Antibody Fv variants against a colicin/pyocin immunity protein

The target is a colicin immunity protein / pyocin immunity protein from Gammaproteobacteria: MSRDKLIKLILKIQGNEGTEEETDADIDLLVNSVLDPEAVDYIFHHEWTADFIADKIISYTPMVL

The starting Fv, with its heavy chain (HC) and light chain (LC) each numbered sequentially: VH: QVQLVQSGAEVKKPGSSVKVSCKASGGSIDGYNISWVRQAPGQGLEWMGWIAALVGKANYAQKFQGRVIITADESSNTAYMELNSLKSEDTAVYYCAKARKTVDRRGGSYLTIYLDIWGQGTMVTVSS VL: DIVLTQTPLSLPVSLGDQASISCRSSQSLLDSYGNNQLHWYLQKPGQSPKLLIYKASNRASGVPDRFSGSGSGTDFTLKISRVEAEDLGVYFCSQGNPYSPITFGAGTKLELK

In silico complex, binder last:
Amino acid sequence: MSRDKLIKLILKIQGNEGTEEETDADIDLLVNSVLDPEAVDYIFHHEWTADFIADKIISYTPMVL
Amino acid sequence: QVQLVQSGAEVKKPGSSVKVSCKASGGSIDGYNISWVRQAPGQGLEWMGWIAALVGKANYAQKFQGRVIITADESSNTAYMELNSLKSEDTAVYYCAKARKTVDRRGGSYLTIYLDIWGQGTMVTVSS
Amino acid sequence: DIVLTQTPLSLPVSLGDQASISCRSSQSLLDSYGNNQLHWYLQKPGQSPKLLIYKASNRASGVPDRFSGSGSGTDFTLKISRVEAEDLGVYFCSQGNPYSPITFGAGTKLELK
């Protein structure tokens, strides 16, 4: 399951395509689907492409807890 | 709506391994993280780790690092926890649980995590 | 790891009593947006734990309003205004800081006198 699904979700959030409720649901889905706690920051606090953000999320190395 | 159903009880010898399954229904496991928590008889709860099935990545509590392997199979909508080199103190009920995270749009560093749906538990008994 | 200390460990009650359970954290669980990363679970006899309260004070779906959570930072309280038989079991507090392992308090057993 795939890089493509993650990119599409990031693009949807970046494009602000829908109601505020729909965008909040997409952000919620992103956060709950990945391990990287910074995933939302990559979208809103940087000017990165969806491809770059997806690869950064996929390459996230969890800290030893 | 989400339900988690675990594999049945197991009796194991010291030094062996156990692999517990956790099958999800009511949604794809790609959409959430699955945690594993254990409870020794008469004892409290101990978090072991979790997995994000979408990206195939797991994170482990330091106590279990090197002994536990958490995996997911998207095609069967099932998560697995394998615990190796079993000892008698590993006798416990093992739970899988769905993580729920909350976030402010301005940053993921403000999210908090709680376990909103739990499996029924799998008793693993380690005895010689 | 963030340590959670629950008191008391055992709480004998009569039905209809008020009950109060404390959870103290080794560090603040309050974030910069005012969210307390502290949650409560109830494990009834022979059952899996079940979410009771999330973010210190929010009741999970289906939880009666006799349950209330309060507190902020390091000190948190779960209160039951009128204990019913279905409330008996073990109550766990838990913290959910995303940069720390999930940890639980040792539990408080609510039981009949």
């Amino acid at each position: 399951m795939s890089r493509d699904k993650l990119i599409k979700l990031i693009l949807k959030i970046q494009g602000n395509e829908g109601t505020e409720e729909e965008t909040d649901a997409d952000i919620d889905l992103l956060v709950n689907s990945v391990l990287d706690p910074e995933a939302v920051d990559y979208i809103f606090h940087h000017e990165w492409t969806a491809d770059f953000i997806a690869d950064k999320i996929i390459s996230y190395t969890p800290m030893v807890l | 709506q989400v339900q988690l159903v675990q594999s049945g009880a197991e009796v194991k010898k010291p030094g062996s391994s156990v692999k517990v399954s956790c099958k999800a229904s009511g949604g794809s496991i790609d959409g959430y993280n699955i945690s594993w928590v254990r409870q020794a008889p008469g004892q409290g709860l101990e978090w072991m780790g979790w997995i994000a099935a979408l990206v195939g990545k797991a994170n482990y509590a330091q106590k279990f690092q090197g002994r536990v392997i958490i995996t997911a199979d998207e095609s069967s909508n099932t998560a697995y926890m394998e615990l190796n080199s079993l000892k008698s103190e590993d006798t416990a009920v093992y739970y899988c649980a769905k993580a729920r995270k909350t976030v402010d749009r301005r940053g993921g560093s403000y999210l908090t995590i709680y376990l909103d749906i739990w499996g029924q538990g799998t008793m693993v008994t380690v005895s010689s | 790891d963030i340590v959670l200390t629950q008191t008391p460990l055992s709480l004998p009650v009569s039905l209809g009593d008020q009950a109060s359970i404390s959870c103290r954290s080794s560090q603040s669980l309050l974030d910069s947006y005012g969210n307390n990363q502290l949650h409560w679970y109830l494990q009834k006899p022979g059952q899996s734990p079940k979410l009771l309260i999330y973010k210190a004070s929010n009741r999970a779906s289906g939880v009666p309003d006799r349950f209330s959570g309060s507190g902020s930072g390091t000190d948190f309280t779960l209160k039951i205004s009128r204990v019913e038989a279905e409330d008996l079991g073990v109550y766990f507090c838990s913290q959910g800081n995303p940069y720390s392992p999930i940890t639980f308090g040792a539990g408080t057993k609510l039981e009949l006198k």

All structures here are computer models, and the effects on binding are predicted from them rather than measured.

1. The first variant combines HC Asn33Ala and LC Tyr99Leu. HC Asn33 hydrogen-bonds to the backbone of target Asn32 through both its side chain and its backbone, while LC Tyr99 rests on target Pro37 and hydrogen-bonds to Glu38. Predicted binding is weaker, so the starting design remains the template. The alanine keeps only the backbone bond, and the leucine just grazes Pro37. Losing two polar side-chain contacts probably outweighs the extra contact HC Arg105 gains with target Asp24.

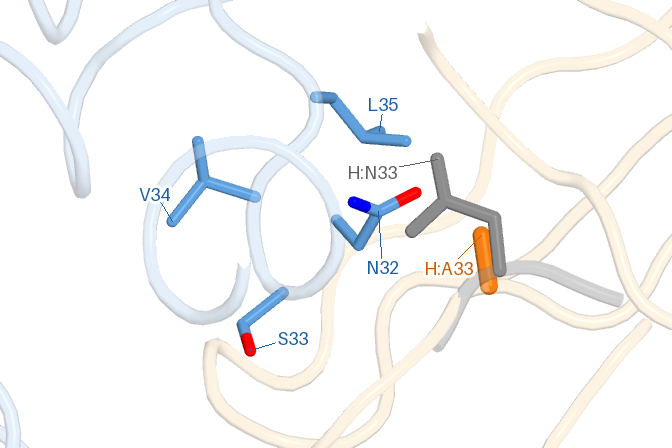
HC Asn33Ala, with the old side chain in gray, the new one in orange, and target Asn32, Ser33, Val34 and Leu35 in blue. Each close-up shows one of several predicted models, with close polar atoms joined by dashes; only those that persist from model to model count as bonds in the text.

2. HC Trp50Tyr comes with HC Arg105Ser. The tryptophan, in CDR-H2, lies against target Leu35; the arginine, in CDR-H3, contacts target Thr23 and Ile27 and forms a salt bridge with Asp24. This pair gives stronger predicted binding and becomes the template. The tyrosine still covers Leu35, whereas the serine makes no lasting contact. Among other shifts, HC Lys57 and Asn59 gain hydrogen bonds to the target backbone at Ile58 and Met63, respectively. A smaller ring may let CDR-H2 settle better, but either replacement could be responsible.

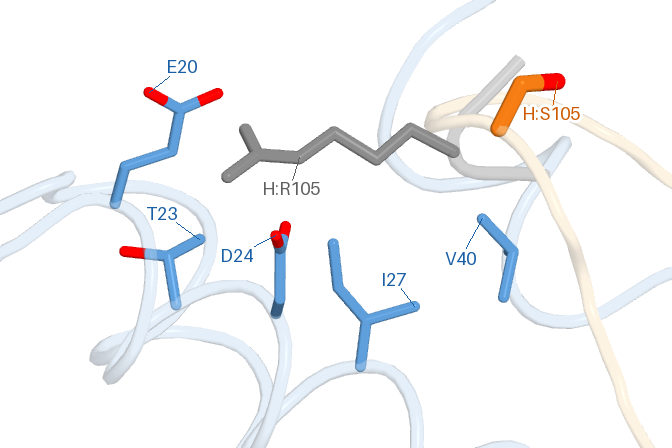
HC Arg105Ser beside target Glu20, Thr23, Asp24, Ile27 and Val40.

3. LC Gln37Leu changes a CDR-L1 residue that has no consistent contact with the target. Predicted binding strengthens, and the leucine joins the template. It makes no consistent contact either, but LC Pro98 now packs against target Pro37. As the only replacement, it earns the credit, perhaps by influencing how the neighboring loops sit.

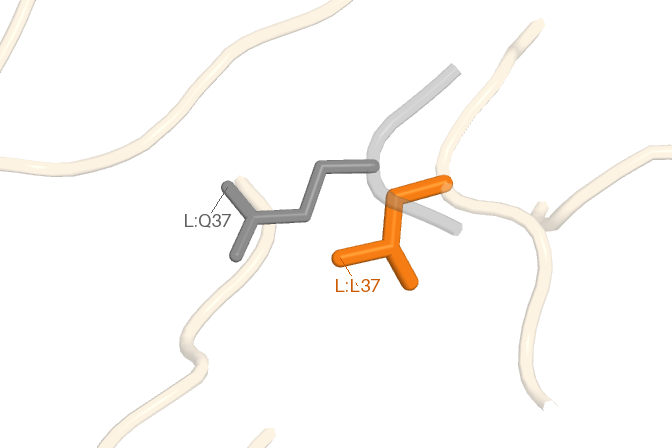
LC Gln37Leu, with no target residue near enough to show.

4. HC Ala52Met is paired with HC Gly107Ser. The alanine's methyl group, in CDR-H2, fits against target Val34 and Leu35, and the CDR-H3 glycine brushes target Asp41 and His45. Binding is predicted to be much weaker, and the template stays. The complex cannot be modelled reliably, so there are no new contacts to interpret. Methionine may be too long for the space alanine occupies, though the loss of glycine's flexibility could also matter.

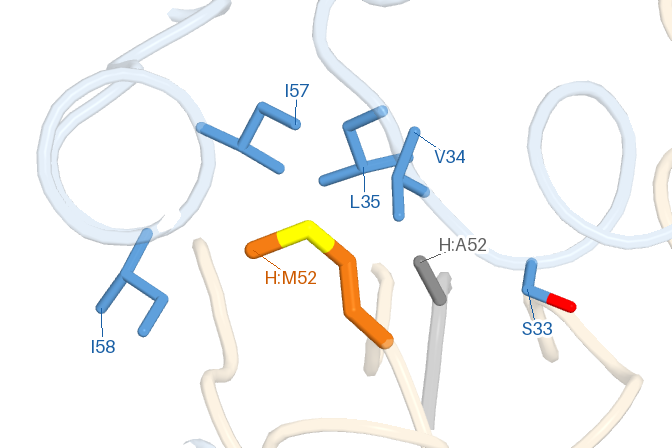
HC Ala52Met with target Ser33, Val34, Leu35, Ile57 and Ile58.

5. This variant carries HC Asp30Tyr and HC Val103Ala. The CDR-H1 aspartate forms a salt bridge with target Lys5 and bonds through its backbone to Ser33; the CDR-H3 valine sits against target Val31. The result is weaker predicted binding, so neither is kept. Tyrosine preserves the backbone bond but has no charge to pair with Lys5, and alanine hardly reaches target Ile27 and Val31. Both the lost ion pair and the reduced hydrophobic contact are plausible costs.

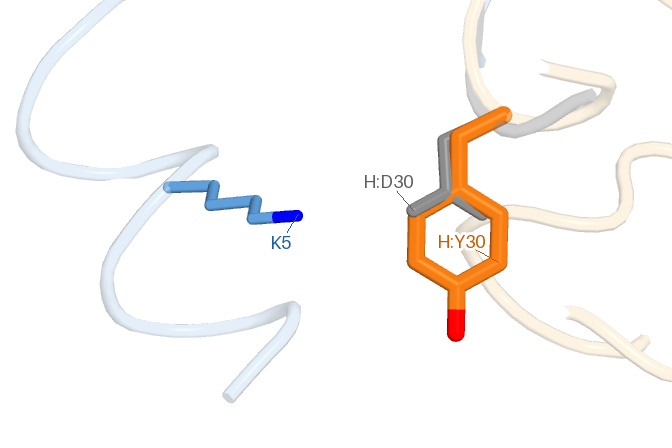
HC Asp30Tyr next to target Lys5.

6. The replacements are HC Leu54Thr and HC Arg100Asn. In the template, the CDR-H2 leucine contacts target Ser2 and Ser33, and the CDR-H3 arginine forms a salt bridge with target Asp28. Predicted binding weakens sharply, and both are dropped. Threonine touches target Met1 and Ser33 and hydrogen-bonds to the latter's backbone, but HC Asp30 loses its own bond to Ser33. The short, neutral asparagine only skims target Asn32, making the missing salt bridge a likely contributor.

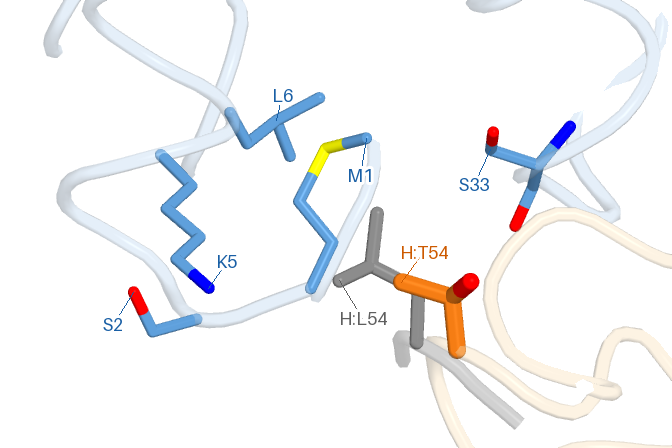
HC Leu54Thr among target Met1, Ser2, Lys5, Leu6 and Ser33.

7. LC Ser100Gln and LC Pro101Asp alter adjacent CDR-L3 residues. The proline packs against the target's C-terminal Leu65, which the serine touches only lightly. The variant is set aside with much weaker predicted binding. Neither new residue holds a target contact, HC Trp47 also loses Leu65, and HC Lys57 gives up its bonds to the backbone of target Ile58 and Tyr60. A carboxylate is probably a poor neighbor for the leucine, and removing proline may also reshape the loop.

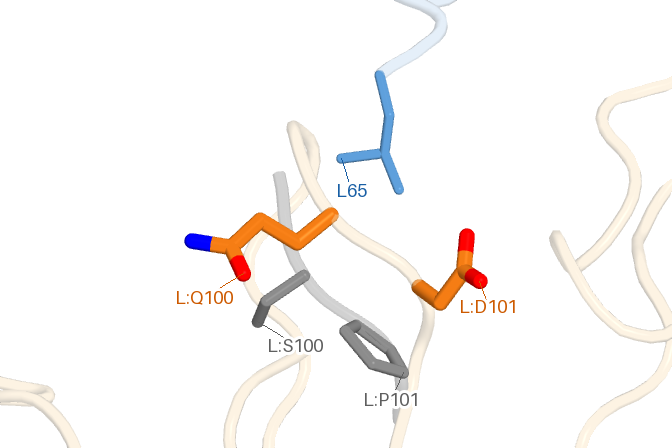
LC Ser100Gln and LC Pro101Asp near target Leu65.

8. HC Ala58Tyr is tried with LC Pro101Leu. The CDR-H2 alanine makes glancing contact with target Leu35 and Pro62, while the proline sits on target Leu65. Predicted binding is far weaker, leaving the template unchanged. The tyrosine gains no real packing despite its size. The new leucine still meets Leu65, but HC Asn59 loses that residue and Leu35 as CDR-H2 contacts rearrange. Extra bulk at either site may disturb the fit around the target's tail.

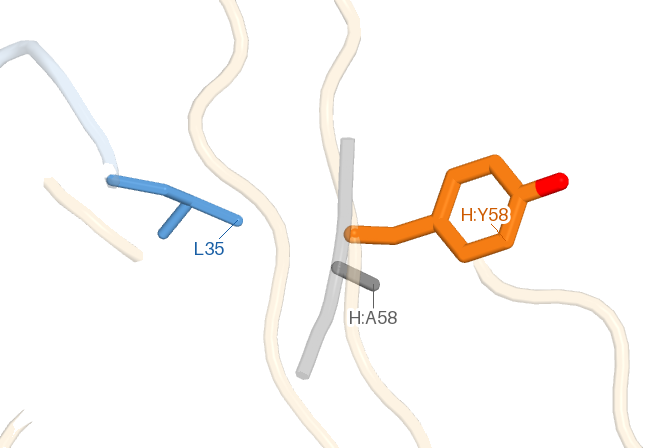
HC Ala58Tyr alongside target Leu35.

9. HC Asp30Thr and HC Ala52Ser change, respectively, the salt-bridge partner of target Lys5 and the small residue against target Val34 and Leu35. Modelled binding comes out weaker, and neither carries forward. The serine keeps alanine's packing and adds a hydrogen bond to the backbone of target Ser33, while the threonine loses the salt bridge. That missing charge is a reasonable suspect, although HC Lys57 and Asn59 also shift their contacts and the serine cannot be cleared.

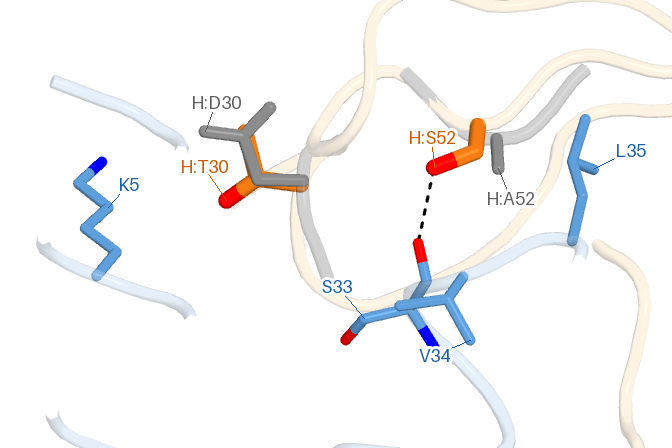
HC Asp30Thr and HC Ala52Ser with target Lys5, Ser33, Val34 and Leu35.

10. HC Ala52Trp accompanies LC Tyr99Val. The alanine lies against target Val34 and Leu35; the tyrosine contacts target Pro37 and Met63 and hydrogen-bonds to Glu38. Much weaker predicted binding rules the pair out, and no dependable bound arrangement emerges. The same happens with methionine at HC 52 but not with serine, which suggests a size limit. Valine at LC 99 also lacks the ring and hydroxyl that tyrosine uses.

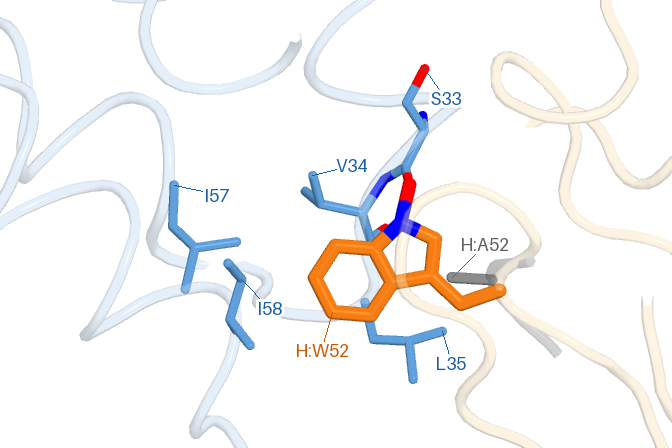
HC Ala52Trp beside target Ser33, Val34, Leu35, Ile57 and Ile58.

11. HC Ala99Val and HC Leu111Arg both fall in CDR-H3. The alanine just reaches target Asn32, and the leucine packs against target Pro37. Here predicted binding is stronger, and both replacements enter the template. Valine remains a marginal contact for Asn32, and arginine finds no stable partner on the target. The contacts do not explain the gain, and it cannot be assigned to either replacement alone.

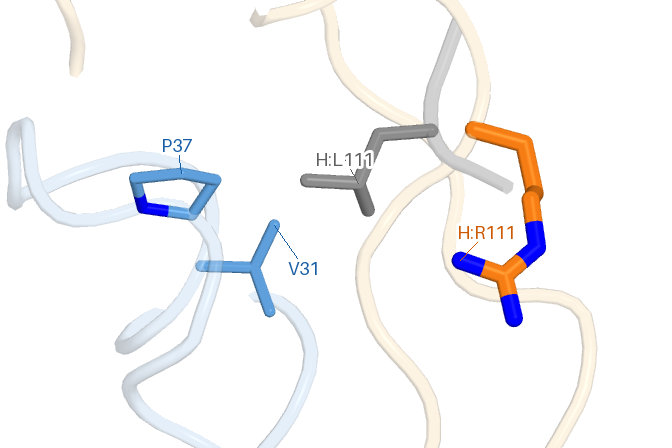
HC Leu111Arg with target Val31 and Pro37.

12. HC Tyr32Leu is combined with HC Arg100Ser. The CDR-H1 tyrosine lightly touches target Asn32 and Ser33, while the arginine pairs with target Asp28 and hydrogen-bonds to Asn32. Predicted binding falls steeply, so the template stands. Both new residues merely graze Asn32, HC Asp30 loses its bond to Ser33, and LC Pro98 leaves target Pro37. As in variant 6, the long, positive arginine looks important, though it is again not changed alone.

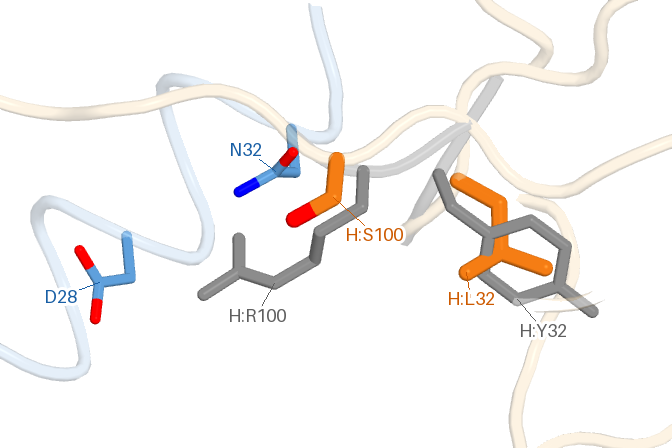
HC Tyr32Leu and HC Arg100Ser near target Asp28 and Asn32.

13. LC Pro101Trp, on its own, replaces the proline that rests on target Leu65. It makes predicted binding much weaker and is not retained. Tryptophan still contacts Leu65, but HC Lys57 and Asn59 trade packing partners, and Asn59 loses its bond to the backbone of target Met63. Together with the aspartate and leucine variants, this suggests that the site needs proline's compact shape or backbone constraint, and that hydrophobicity is not enough.

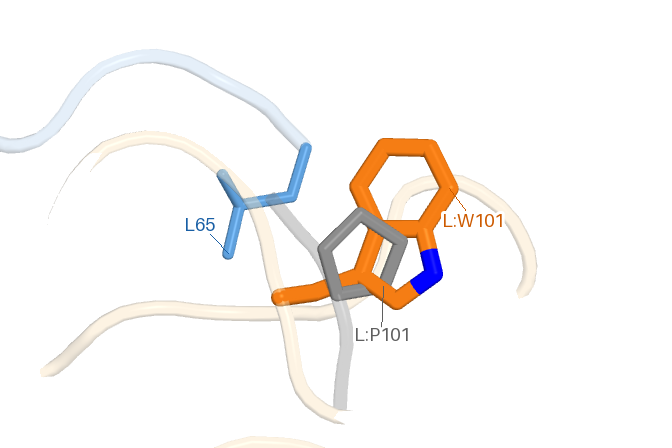
LC Pro101Trp next to target Leu65.

14. HC Asp30Asn and HC Tyr50Ser replace the charge facing target Lys5 and the ring covering target Leu35. Binding is expected to be weaker, and the pair is discarded. Asparagine resembles aspartate in shape and keeps the backbone bond to target Ser33, but forms no salt bridge. Serine loses Leu35, and the bonds from HC Lys57 and Asn59 to the target backbone disappear. The ring may therefore help position its CDR-H2 neighbors, though its effect is mixed with that of the charge.

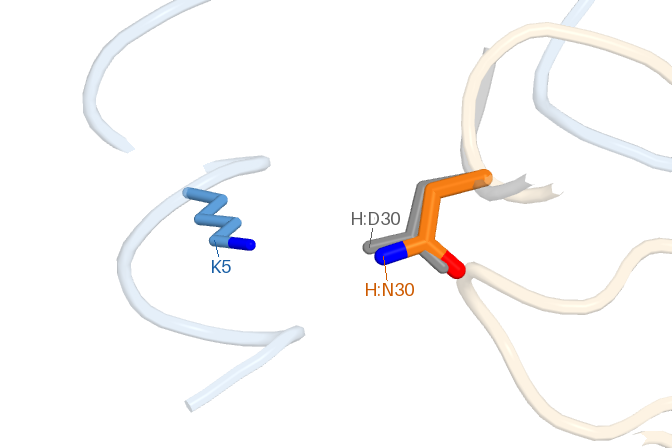
HC Asp30Asn beside target Lys5.

15. HC Tyr32His comes with HC Leu54Pro. The tyrosine skims target Asn32 and Ser33; the leucine packs against target Ser2 and bonds to it through its backbone. With far weaker predicted binding, this variant does not displace the template. Histidine barely meets Asn32, and proline engages target Met1 and Ser33. HC Ser109 gains bonds to target Asp41, but HC Asp30, Asn33 and Lys101 each lose a contact with target Asn32 or Ser33. Loosening that cluster probably costs more than the new bonds return.

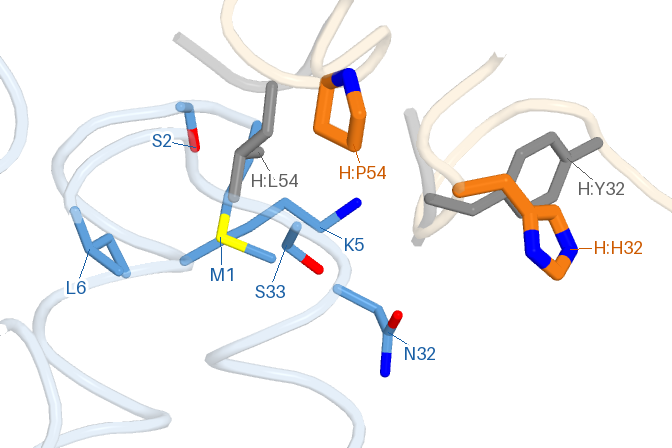
HC Tyr32His and HC Leu54Pro with target Met1, Ser2, Lys5, Leu6, Asn32 and Ser33.

16. HC Asp30Thr is now paired with HC Lys101Tyr. The aspartate forms the salt bridge to target Lys5. The CDR-H3 lysine lies along target Val31 and Asn32 and donates hydrogen bonds to the backbone of Val31 and Val34. Predicted binding is greatly weakened, and neither is adopted. The salt bridge goes, and tyrosine keeps the packing but loses both of those hydrogen bonds; HC Asn33 also loses a bond to target Asn32. Since variant 9 shares the threonine and suffers less, lysine's amino group likely matters.

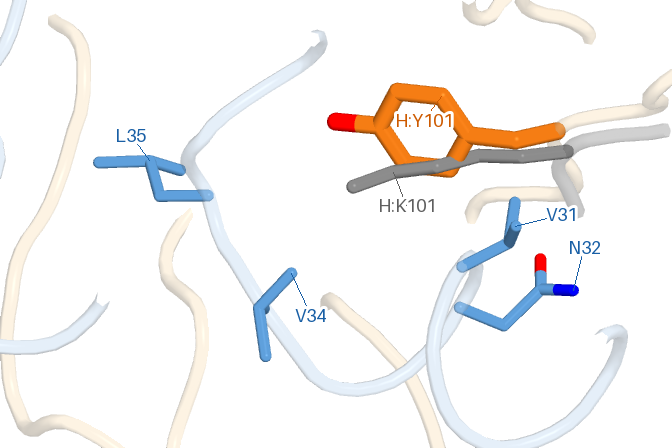
HC Lys101Tyr among target Val31, Asn32, Val34 and Leu35.

17. HC Val99Ile and LC Ser100Tyr enlarge two residues that make only faint contact, with target Asn32 and Leu65 respectively. The prediction is for much weaker binding, so the template is kept. Both contacts stay faint, and HC Tyr110 no longer packs against target Val31. The added bulk may displace the loops, but the contacts only partly explain so large a drop.

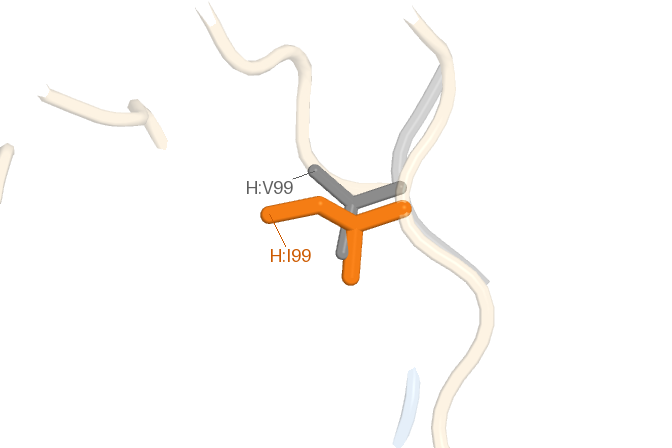
HC Val99Ile, with no target residue close enough to appear.

The best design is variant 11, which carries HC Trp50Tyr, Ala99Val, Arg105Ser and Leu111Arg, plus LC Gln37Leu. Its interface is modelled with confidence, and its predicted binding is much stronger than that of the starting Fv.

Its sequence is: VH: QVQLVQSGAEVKKPGSSVKVSCKASGGSIDGYNISWVRQAPGQGLEWMGYIAALVGKANYAQKFQGRVIITADESSNTAYMELNSLKSEDTAVYYCAKVRKTVDSRGGSYRTIYLDIWGQGTMVTVSS VL: DIVLTQTPLSLPVSLGDQASISCRSSQSLLDSYGNNLLHWYLQKPGQSPKLLIYKASNRASGVPDRFSGSGSGTDFTLKISRVEAEDLGVYFCSQGNPYSPITFGAGTKLELK

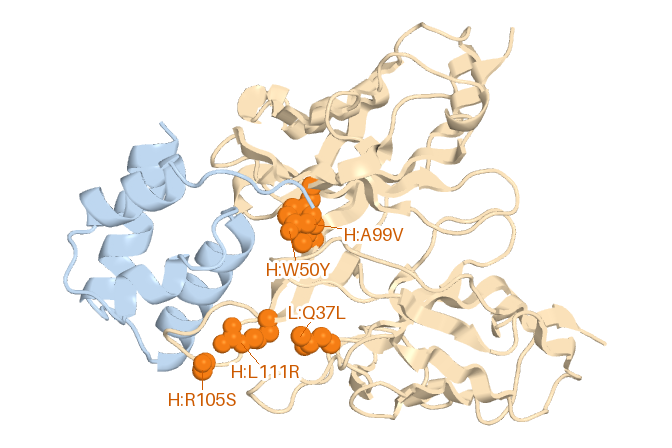
The whole final complex, with the target in pale blue, the Fv in pale orange, and side chains that differ from the start as orange spheres.

Against this target, the predictions favor a polar network around the stretch from Asp28 to Val34. HC Arg100 supplies a positive charge for target Asp28, while HC Asn33 and Lys101 hydrogen-bond to the target backbone. Nearby, an acidic residue at HC 30 pairs with target Lys5, and HC Arg106 pairs with target Asp24.

They also favor close-fitting packing: an aromatic ring at HC 50 on target Leu35, alanine at HC 52 against Val34 and Leu35, leucine at HC 54 by Ser2, valine at HC 103 on Val31, and tyrosine at LC 99 for both Pro37 and Glu38. The target's C-terminal stretch is held by hydrogen bonds to its backbone from HC Lys57, Asn59, Tyr60 and Gln62, with HC Trp47 and LC Pro101 against its Leu65.

The changes to avoid, on these predictions, are removing the charges at HC 30, 100 and 101, putting a large residue at HC 52, and replacing LC Pro101. Only the proline is tested alone; the rest is inferred from paired replacements. The variants with stronger predicted binding leave these positions intact, and LC Gln37Leu shows that a gain can come from outside the contact surface.